The binder covers a patch of a universal stress protein from Actinomycetes where several strands lie between helices, mixing nonpolar side chains with charged ones.

Target sequence: MSNIIITGVDNSETAYQAAMKAGHLAVALGCELHVLSAFSIRTSETVRSLHNQGDVEHRSREFERLVDRYARAADLTASAVAGGLRDKFPGLKVISKAIEGNPGSALVREAKVLSAELIVVGNKRLQGAGRILGSVARTVATEADCDLYIVHTHPR

Starting binder, a nanobody: QVQLQESGGGLVQAGGSLRLSCTTSGFTVSSYDMSWFRQAPGEEREFVGEIYSDNGYTRYADSVKGRFTISRDNAKNTFYLQMNSLKTEDTAVYYCARSRYKISSYSPDFYDPWGQGTQVTVSS

Folding the sequences together gives this model.
Amino acid sequence: MSNIIITGVDNSETAYQAAMKAGHLAVALGCELHVLSAFSIRTSETVRSLHNQGDVEHRSREFERLVDRYARAADLTASAVAGGLRDKFPGLKVISKAIEGNPGSALVREAKVLSAELIVVGNKRLQGAGRILGSVARTVATEADCDLYIVHTHPR
Amino acid sequence: QVQLQESGGGLVQAGGSLRLSCTTSGFTVSSYDMSWFRQAPGEEREFVGEIYSDNGYTRYADSVKGRFTISRDNAKNTFYLQMNSLKTEDTAVYYCARSRYKISSYSPDFYDPWGQGTQVTVSS
């Protein structure tokens, strides 16, 4: 059985710090690290709905271009973070993928597919009494069958 | 020139097995995520399974999990769909396709090119 850690990334510093922590954990535990970037299917559904009310041929091509741009951006985001992880942790097996859907649910689905042992996500600390878990961490905590590691980040 | 060609389809009785092949040219099969889709008459193309380029992991639609297996032969630039315990609802045209990105998706929109398809018919 391969031991797999999953981390979800976007372009934020919070996600980058969480990915670096996931790298340290993967090395320490002898795990592969899968770097996943989600892109929204809800935007695609909204555009598809509007498409049915206009010029079908023109709107269909525009819809395809928009979805393609989101998928490409997510692929590039995950690949860039994975590249940084490979540079920092030589010998660590790092895999990158774009995944479709809401970030939390998409991470849970991919974790099940890969039989991952751990999902690592970032959570930006808020000052004052407003400390709450972000939606990704809440979704993973509620829906995942594996452990969740929350990396709390803050500016210094 | 990039090409994909499916073969191995045919008529088989329920409970039987078939192995489909996807022979590729113009690219290295192990460098891309590769997928099988199927399409029954009057329906949209449905995701069947995928093999990852990075680590060779496979994933499957729930309807075929445990019965279908994807494998790859890098020396022959070919990948396969082994279909066991076939059911009449598995009757469809089966397509192989190459992913345009490293993406985990069910949507045909992220795949190019596609093969021409091979018919699988499962009789009761």

All structures here are computed, and the effect of each swap is inferred from a predicted interface, not measured. Residues are numbered sequentially along each chain, not by an antibody scheme, and CDR1 to CDR3 are the nanobody's binding loops. Every step makes swaps in the baseline, the best binder so far.

## Step 1: Asp33 and Asp109

Binder Asp33, in CDR1, forms a salt bridge with target Lys97, while Asp109 in CDR3 has no lasting contact. Would Asp33 to Trp plus Asp109 to Phe be predicted to bind less well than the baseline?

Result: Yes, far less well, and the baseline stays. The variant cannot be placed reliably on the target, so its contacts are unknown. Losing the salt bridge is a plausible cause, though the swaps are not separated.

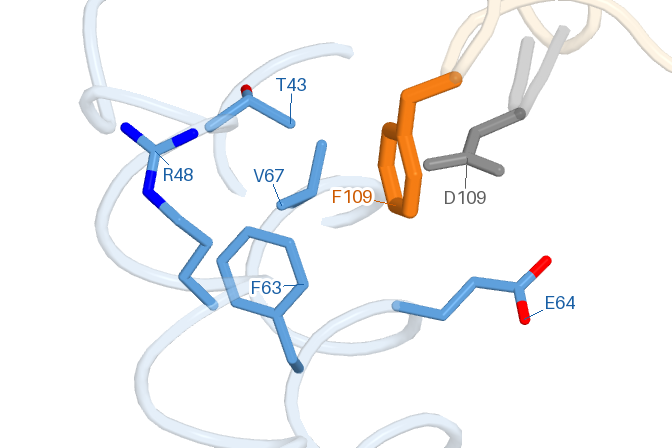
Asp109 to Phe, with the old side chain gray, the new one orange, and target residues including Phe63, Glu64 and Val67 blue. In every panel, a dashed line is a polar contact in that particular model; the description keeps to bonds found in a majority of the models.

## Step 2: Ser104

In CDR3, Ser104 pairs backbone to backbone with target Ala98 and hydrogen-bonds to target Glu110. Does Ser104 to Lys strengthen predicted binding?

Result: No, predicted binding gets much weaker, with no dependable docking, and Ser104 stays. Where the backbones run this close, a long lysine probably lacks room, even with an acidic partner nearby.

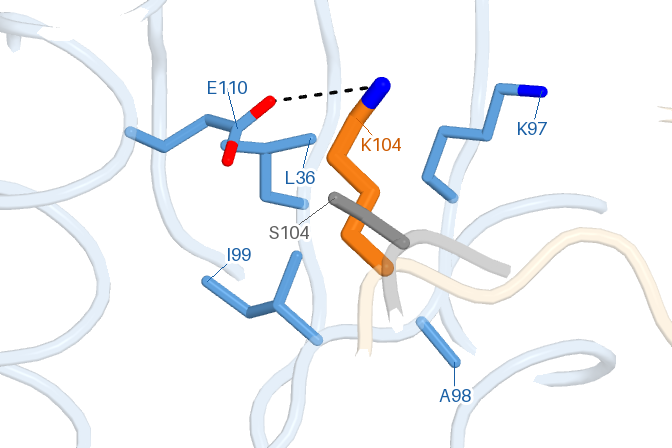
Ser104 to Lys beside target Lys97, Ala98, Ile99 and Glu110.

## Step 3: Tyr52 and Asp54

In CDR2, Tyr52 rests against target Lys97 and hydrogen-bonds to target Glu110, while Asp54 touches target Ile95. Imagine Tyr52 to Phe together with Asp54 to Pro. How would predicted affinity compare?

Result: Predicted affinity is far lower, and both swaps are dropped. No clear bound arrangement emerges. Phenylalanine lacks tyrosine's hydroxyl and proline restricts the loop's backbone, so either could be responsible.

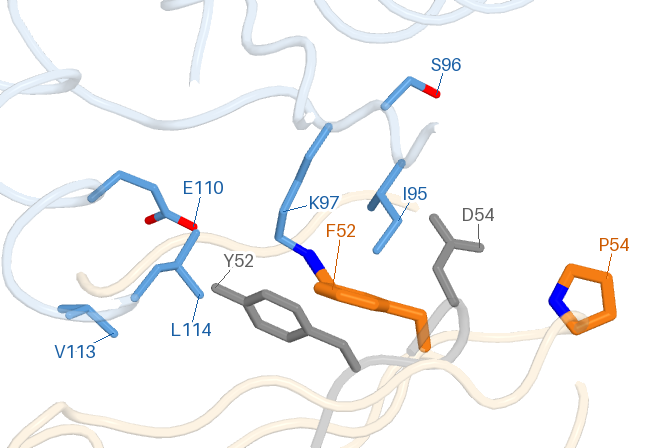
Tyr52 to Phe and Asp54 to Pro near target Ile95, Lys97 and Glu110.

## Step 4: Asp54 and Tyr57

Binder Asp54 touches target Ile95, and its CDR2 neighbor Tyr57 lies against target Ile4, His34 and Leu114. Would Asp54 to Ser with Tyr57 to Leu be expected to bind less well?

Result: Yes, less well, so the baseline holds. The variant's placement is uncertain. Leucine may cover this patch less fully than a flat ring, but the serine could also contribute.

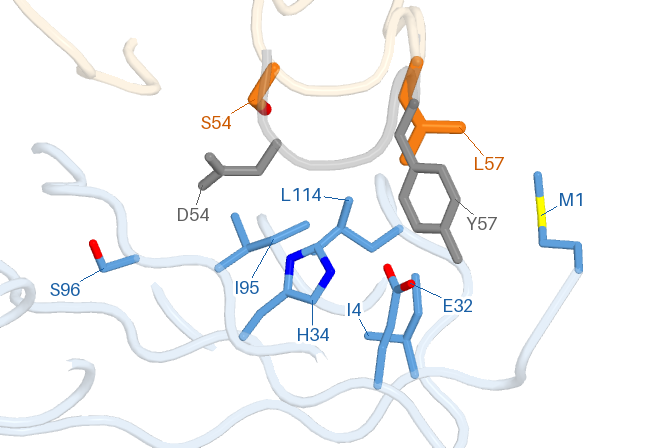
Asp54 to Ser and Tyr57 to Leu near target Ile4, His34, Ile95 and Leu114.

## Step 5: Tyr101 and Lys102

CDR3's Tyr101 lies along target helix residues Asp68, Ala71, Arg72 and Asp75, hydrogen-bonding to Asp68. The backbone of binder Lys102 hydrogen-bonds to target Asp75 and Ala98. Does Tyr101 to Asn with Lys102 to His strengthen modelled binding?

Result: No, modelled binding weakens sharply, and the pair is rejected. The complex is too uncertain to show contacts. Asparagine probably covers less of the helix, though its effect cannot be separated from the histidine's.

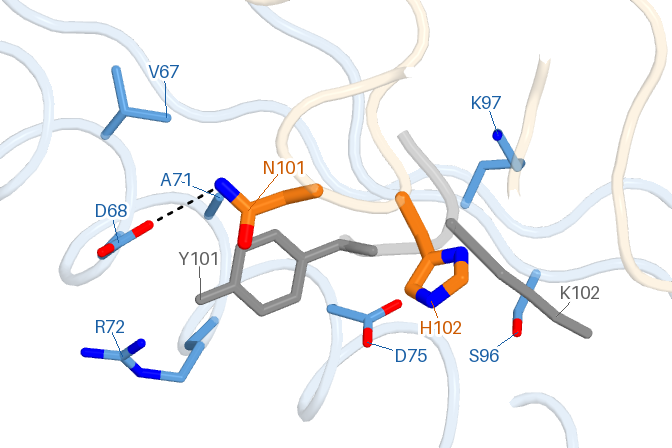
Tyr101 to Asn and Lys102 to His beside target Asp68, Arg72, Asp75 and Lys97.

## Step 6: Asp33 and Asp109

Binder Asp33 pairs with target Lys97, and binder Asp109 has no regular partner. Suppose the swaps are Asp33 to Leu and Asp109 to Asn. How would computed affinity compare?

Result: Computed affinity is far lower, with no settled placement, and both aspartates stay. As in step 1, the charge facing target Lys97 is removed. That points toward position 33, although position 109 changes both times.

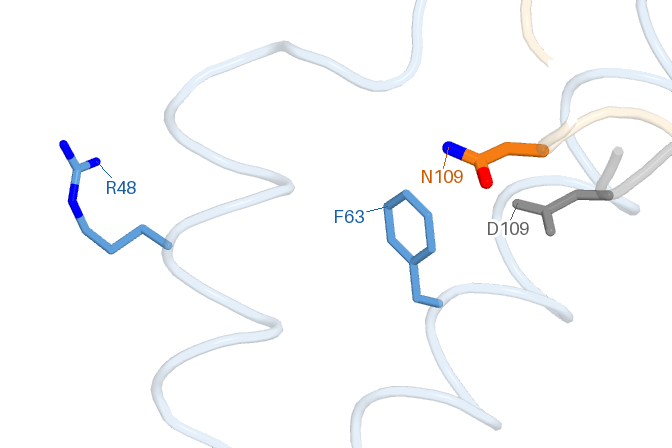
Asp109 to Asn near target Arg48 and Phe63.

## Step 7: Lys102

Through its backbone, binder Lys102 links the target's helix at Asp75 to its strand at Ala98. Would Lys102 to Tyr be predicted to bind less well?

Result: Yes, far less well, and lysine is kept. No trustworthy complex is obtained. Tyrosine could in principle make the same backbone bonds, so the likely trouble is the ring's bulk or the lost positive charge near target Asp75.

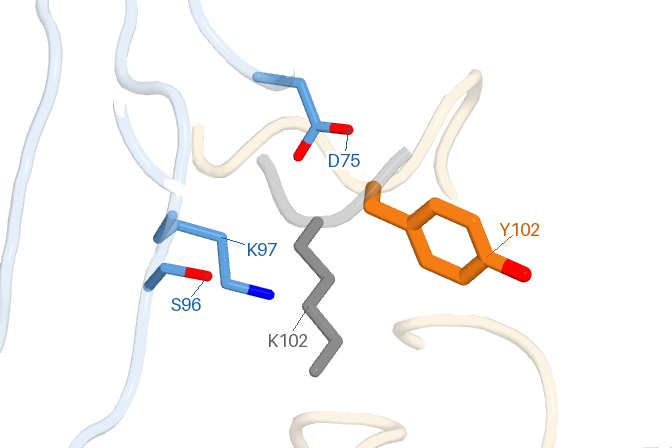
Lys102 to Tyr among target Asp75, Ser96 and Lys97.

## Step 8: Lys102 again

Binder Lys102 still bonds to target Asp75 and Ala98. Does Lys102 to His, on its own, strengthen predicted binding?

Result: No, predicted binding is much weaker, the docking is unresolved, and the baseline stands. A shorter, mostly neutral ring seems a poor substitute for flexible, charged lysine. This swap could account for step 5 by itself, leaving the cost of replacing binder Tyr101 unknown.

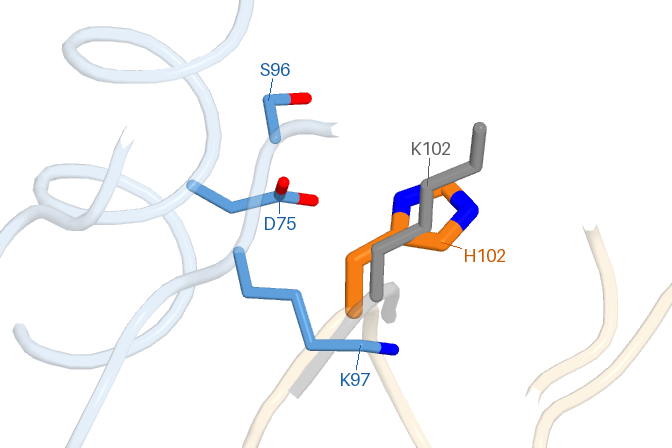
Lys102 to His among target Asp75, Ser96 and Lys97.

## Step 9: Tyr52 and Ile103

Binder Tyr52 contacts target Lys97 and Glu110, and CDR3's Ile103 nestles against target Phe39 and Ala98. Imagine Tyr52 to Asn with Ile103 to Arg. How would expected affinity compare?

Result: Expected affinity is far lower, and neither swap is kept. The variant finds no convincing position. Arginine would put a charge in a nonpolar spot and asparagine would remove a ring's packing, and either might explain the drop.

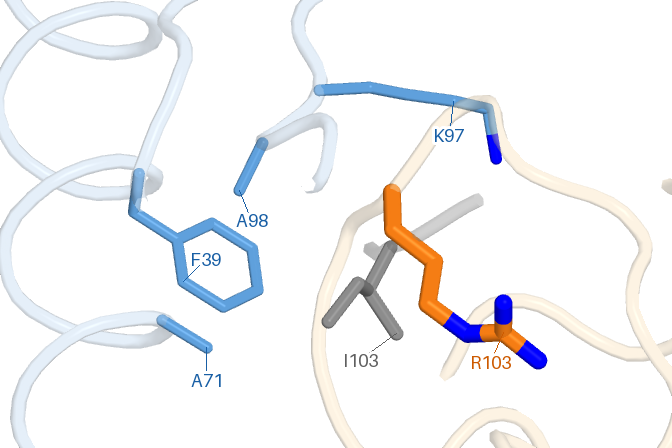
Ile103 to Arg near target Phe39, Ala71 and Ala98.

## Step 10: Tyr57 and Ser105

Binder Tyr57 covers target Ile4, His34 and Leu114, while CDR3's Ser105 hydrogen-bonds to target Glu100. Would Tyr57 to Phe with Ser105 to Asn be predicted to bind less well?

Result: No, it is predicted to bind far better, and it becomes the baseline. Binder Phe57 touches target Ile4 and Leu114, Asn105 keeps the bond to target Glu100, and binder Arg59 gains a salt bridge with target Glu110. Less favorably, binder Phe110 leaves target Phe39, and binder Lys102 and Asp109 sit near like charges, target Arg86 and Glu64 respectively. A ring without a hydroxyl may suit the nonpolar patch, or asparagine may reach its partner more easily, but neither swap can take sole credit.

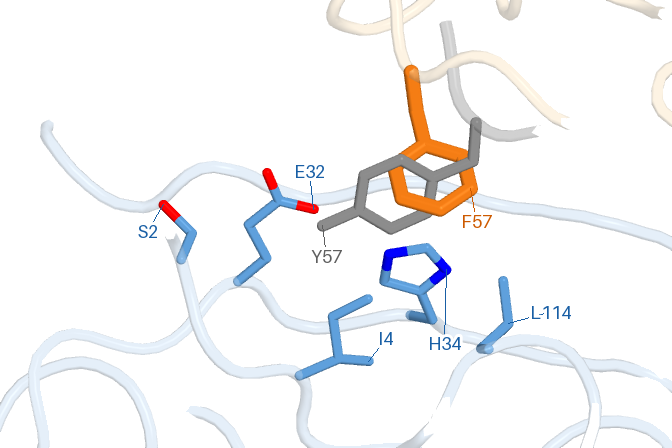
Tyr57 to Phe beside target Ile4, His34 and Leu114.

## Step 11: Lys102

Besides making its backbone bonds, binder Lys102 now leans on target Lys97 and lies near the positive target Arg86. Does Lys102 to Val strengthen computed binding?

Result: No, computed binding falls steeply, with no credible placement, so lysine stays. Valine has no ring yet also fares badly, suggesting that lysine's reach, flexibility or charge outweighs any repulsion.

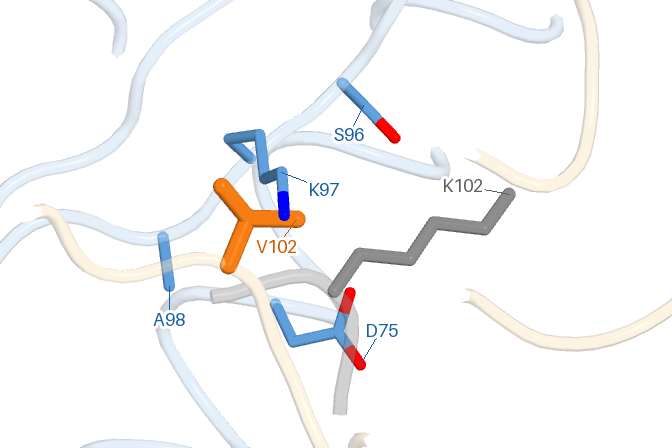
Lys102 to Val, laid onto the earlier design's pose, near target Asp75, Ser96, Lys97 and Ala98.

## Step 12: Asp109

Binder Asp109 sits close to target Glu64, which is also negative. Imagine a version differing only by Asp109 to Arg. How would its predicted affinity compare?

Result: Predicted affinity is higher, and Arg109 joins the baseline. It forms a salt bridge with target Glu64, while binder Asn105 settles against target Glu100 and binder Phe110 regains target Phe39. Turning repulsion into attraction is the likely reason.

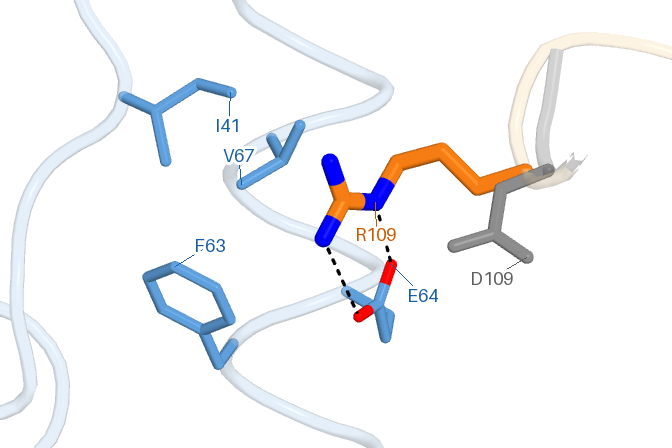
Asp109 to Arg near target Phe63, Glu64 and Val67.

## Step 13: Arg100 and Phe110

In CDR3, Arg100 forms a salt bridge with target Asp68, and Phe110 touches target Phe39, Val67 and Ala71. Would Arg100 to Ser with Phe110 to Glu be expected to bind less well?

Result: Yes, far less well, and both are discarded. The bound arrangement is undetermined. Together the swaps remove a nonpolar ring and make the loop more negative beside the helix's acidic residues, and both effects are probably unfavorable.

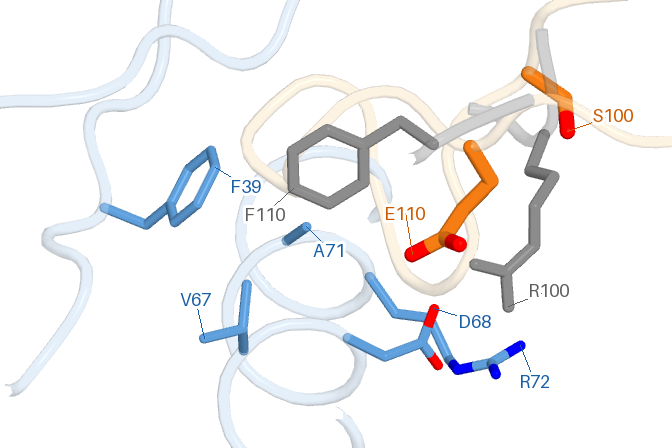
Arg100 to Ser and Phe110 to Glu, laid onto the earlier design's pose, near target Phe39, Val67 and Asp68.

## Step 14: Val29

Val29 in CDR1 makes no consistent contact with the target. Does Val29 to Ile strengthen modelled binding?

Result: No, modelled binding stays about the same, and valine remains. Isoleucine also stays clear of the target, which probably explains the result. Binder Asn105 loses its hydrogen bond to target Glu100 at no evident cost.

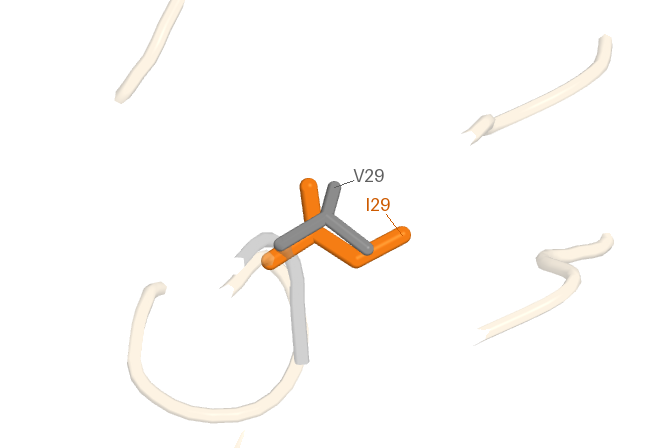
Val29 to Ile, with no target residue close enough to draw.

## Step 15: Ser99 and Ser104

In CDR3, Ser99 has no stable target contact, while Ser104 bonds to target Glu110 and the backbone of target Ala98. Imagine Ser99 to Gly with Ser104 to Ala. How would predicted affinity compare?

Result: Predicted affinity is higher, and both swaps enter the baseline. Ala104 keeps the backbone pairing, gives up the bond to target Glu110, and fits against target Lys97 and Ile99. Binder Asn55 shifts from target Glu32 and Ile95 to Lys93 and Val94, and binder Asn105 loses a hydrogen bond to target Glu100. Together with step 2, this suggests that small size matters more than polarity at position 104, though glycine may contribute by letting the loop adjust.

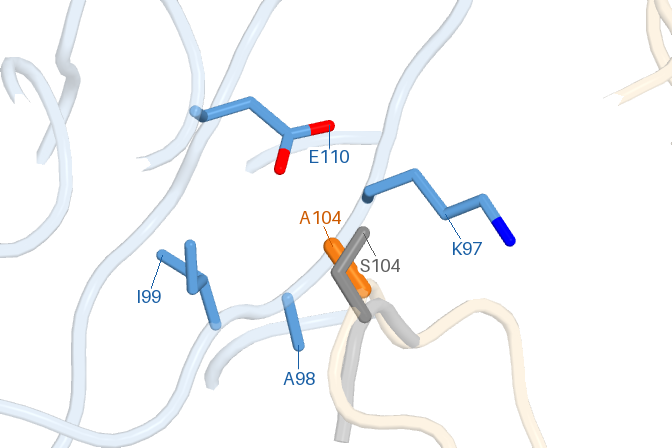
Ser104 to Ala beside target Lys97, Ala98, Ile99 and Glu110.

## Step 16: Asp33 and Lys102

Binder Asp33 pairs with target Lys97, while binder Lys102 touches that lysine and hydrogen-bonds to target Asp75, Ser96 and Ala98. Would Asp33 to Trp with Lys102 to Val be predicted to bind less well?

Result: Yes, far less well, and the baseline is unchanged. No reliable complex forms in the prediction. The valine alone is costly in step 11, so the tryptophan's share is unknown.

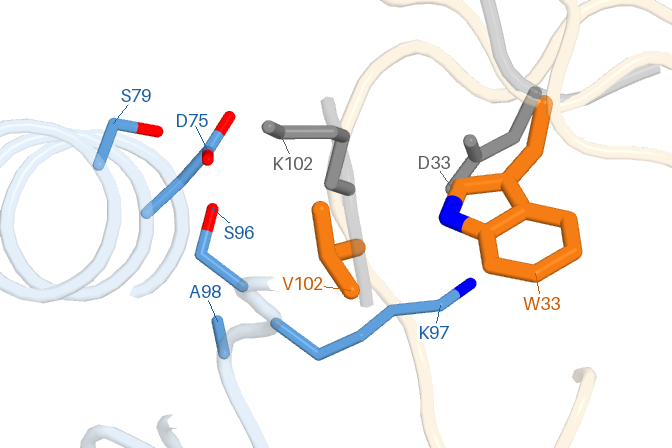
Asp33 to Trp and Lys102 to Val, laid onto the earlier design's pose, near target Asp75, Ser96 and Lys97.

## What the predictions favor

The best design is the baseline from step 15, predicted to bind far better than the start, with a confidently modelled interface. It carries Tyr57 to Phe, Ser99 to Gly, Ser104 to Ala, Ser105 to Asn and Asp109 to Arg.

Final sequence: QVQLQESGGGLVQAGGSLRLSCTTSGFTVSSYDMSWFRQAPGEEREFVGEIYSDNGFTRYADSVKGRFTISRDNAKNTFYLQMNSLKTEDTAVYYCARGRYKIANYSPRFYDPWGQGTQVTVSS

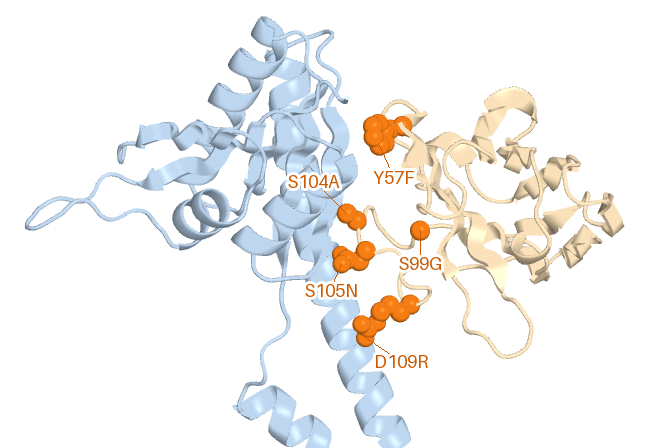
The final complex, with the target pale blue, the binder pale orange, and side chains that differ from the start as orange spheres.

The predictions favor a CDR3 whose backbone pairs with the target strand at Ala98, with lysine at binder position 102, a nonpolar residue at 103 and a small one at 104. Along the target helix, they favor a positive charge at binder 109, facing target Glu64. The best design also keeps rings at binder 101 and 110, though these positions, like 103, are only changed alongside others.

Elsewhere, the favored interface places acidic binder residues 33 and 50 and the ring of Tyr52 around target Lys97, and binder Arg59 opposite target Glu110. Binder Phe57, over target Ile4 and Leu114, and Asn105, beside target Glu100, are favored as a pair.

The clearest things to avoid in the binder are tyrosine, histidine or valine at 102, lysine at 104, and a negative charge facing target Glu64. Paired swaps also caution, less directly, against removing the acid at 33, putting proline at 54, or placing charges at 103 and 110.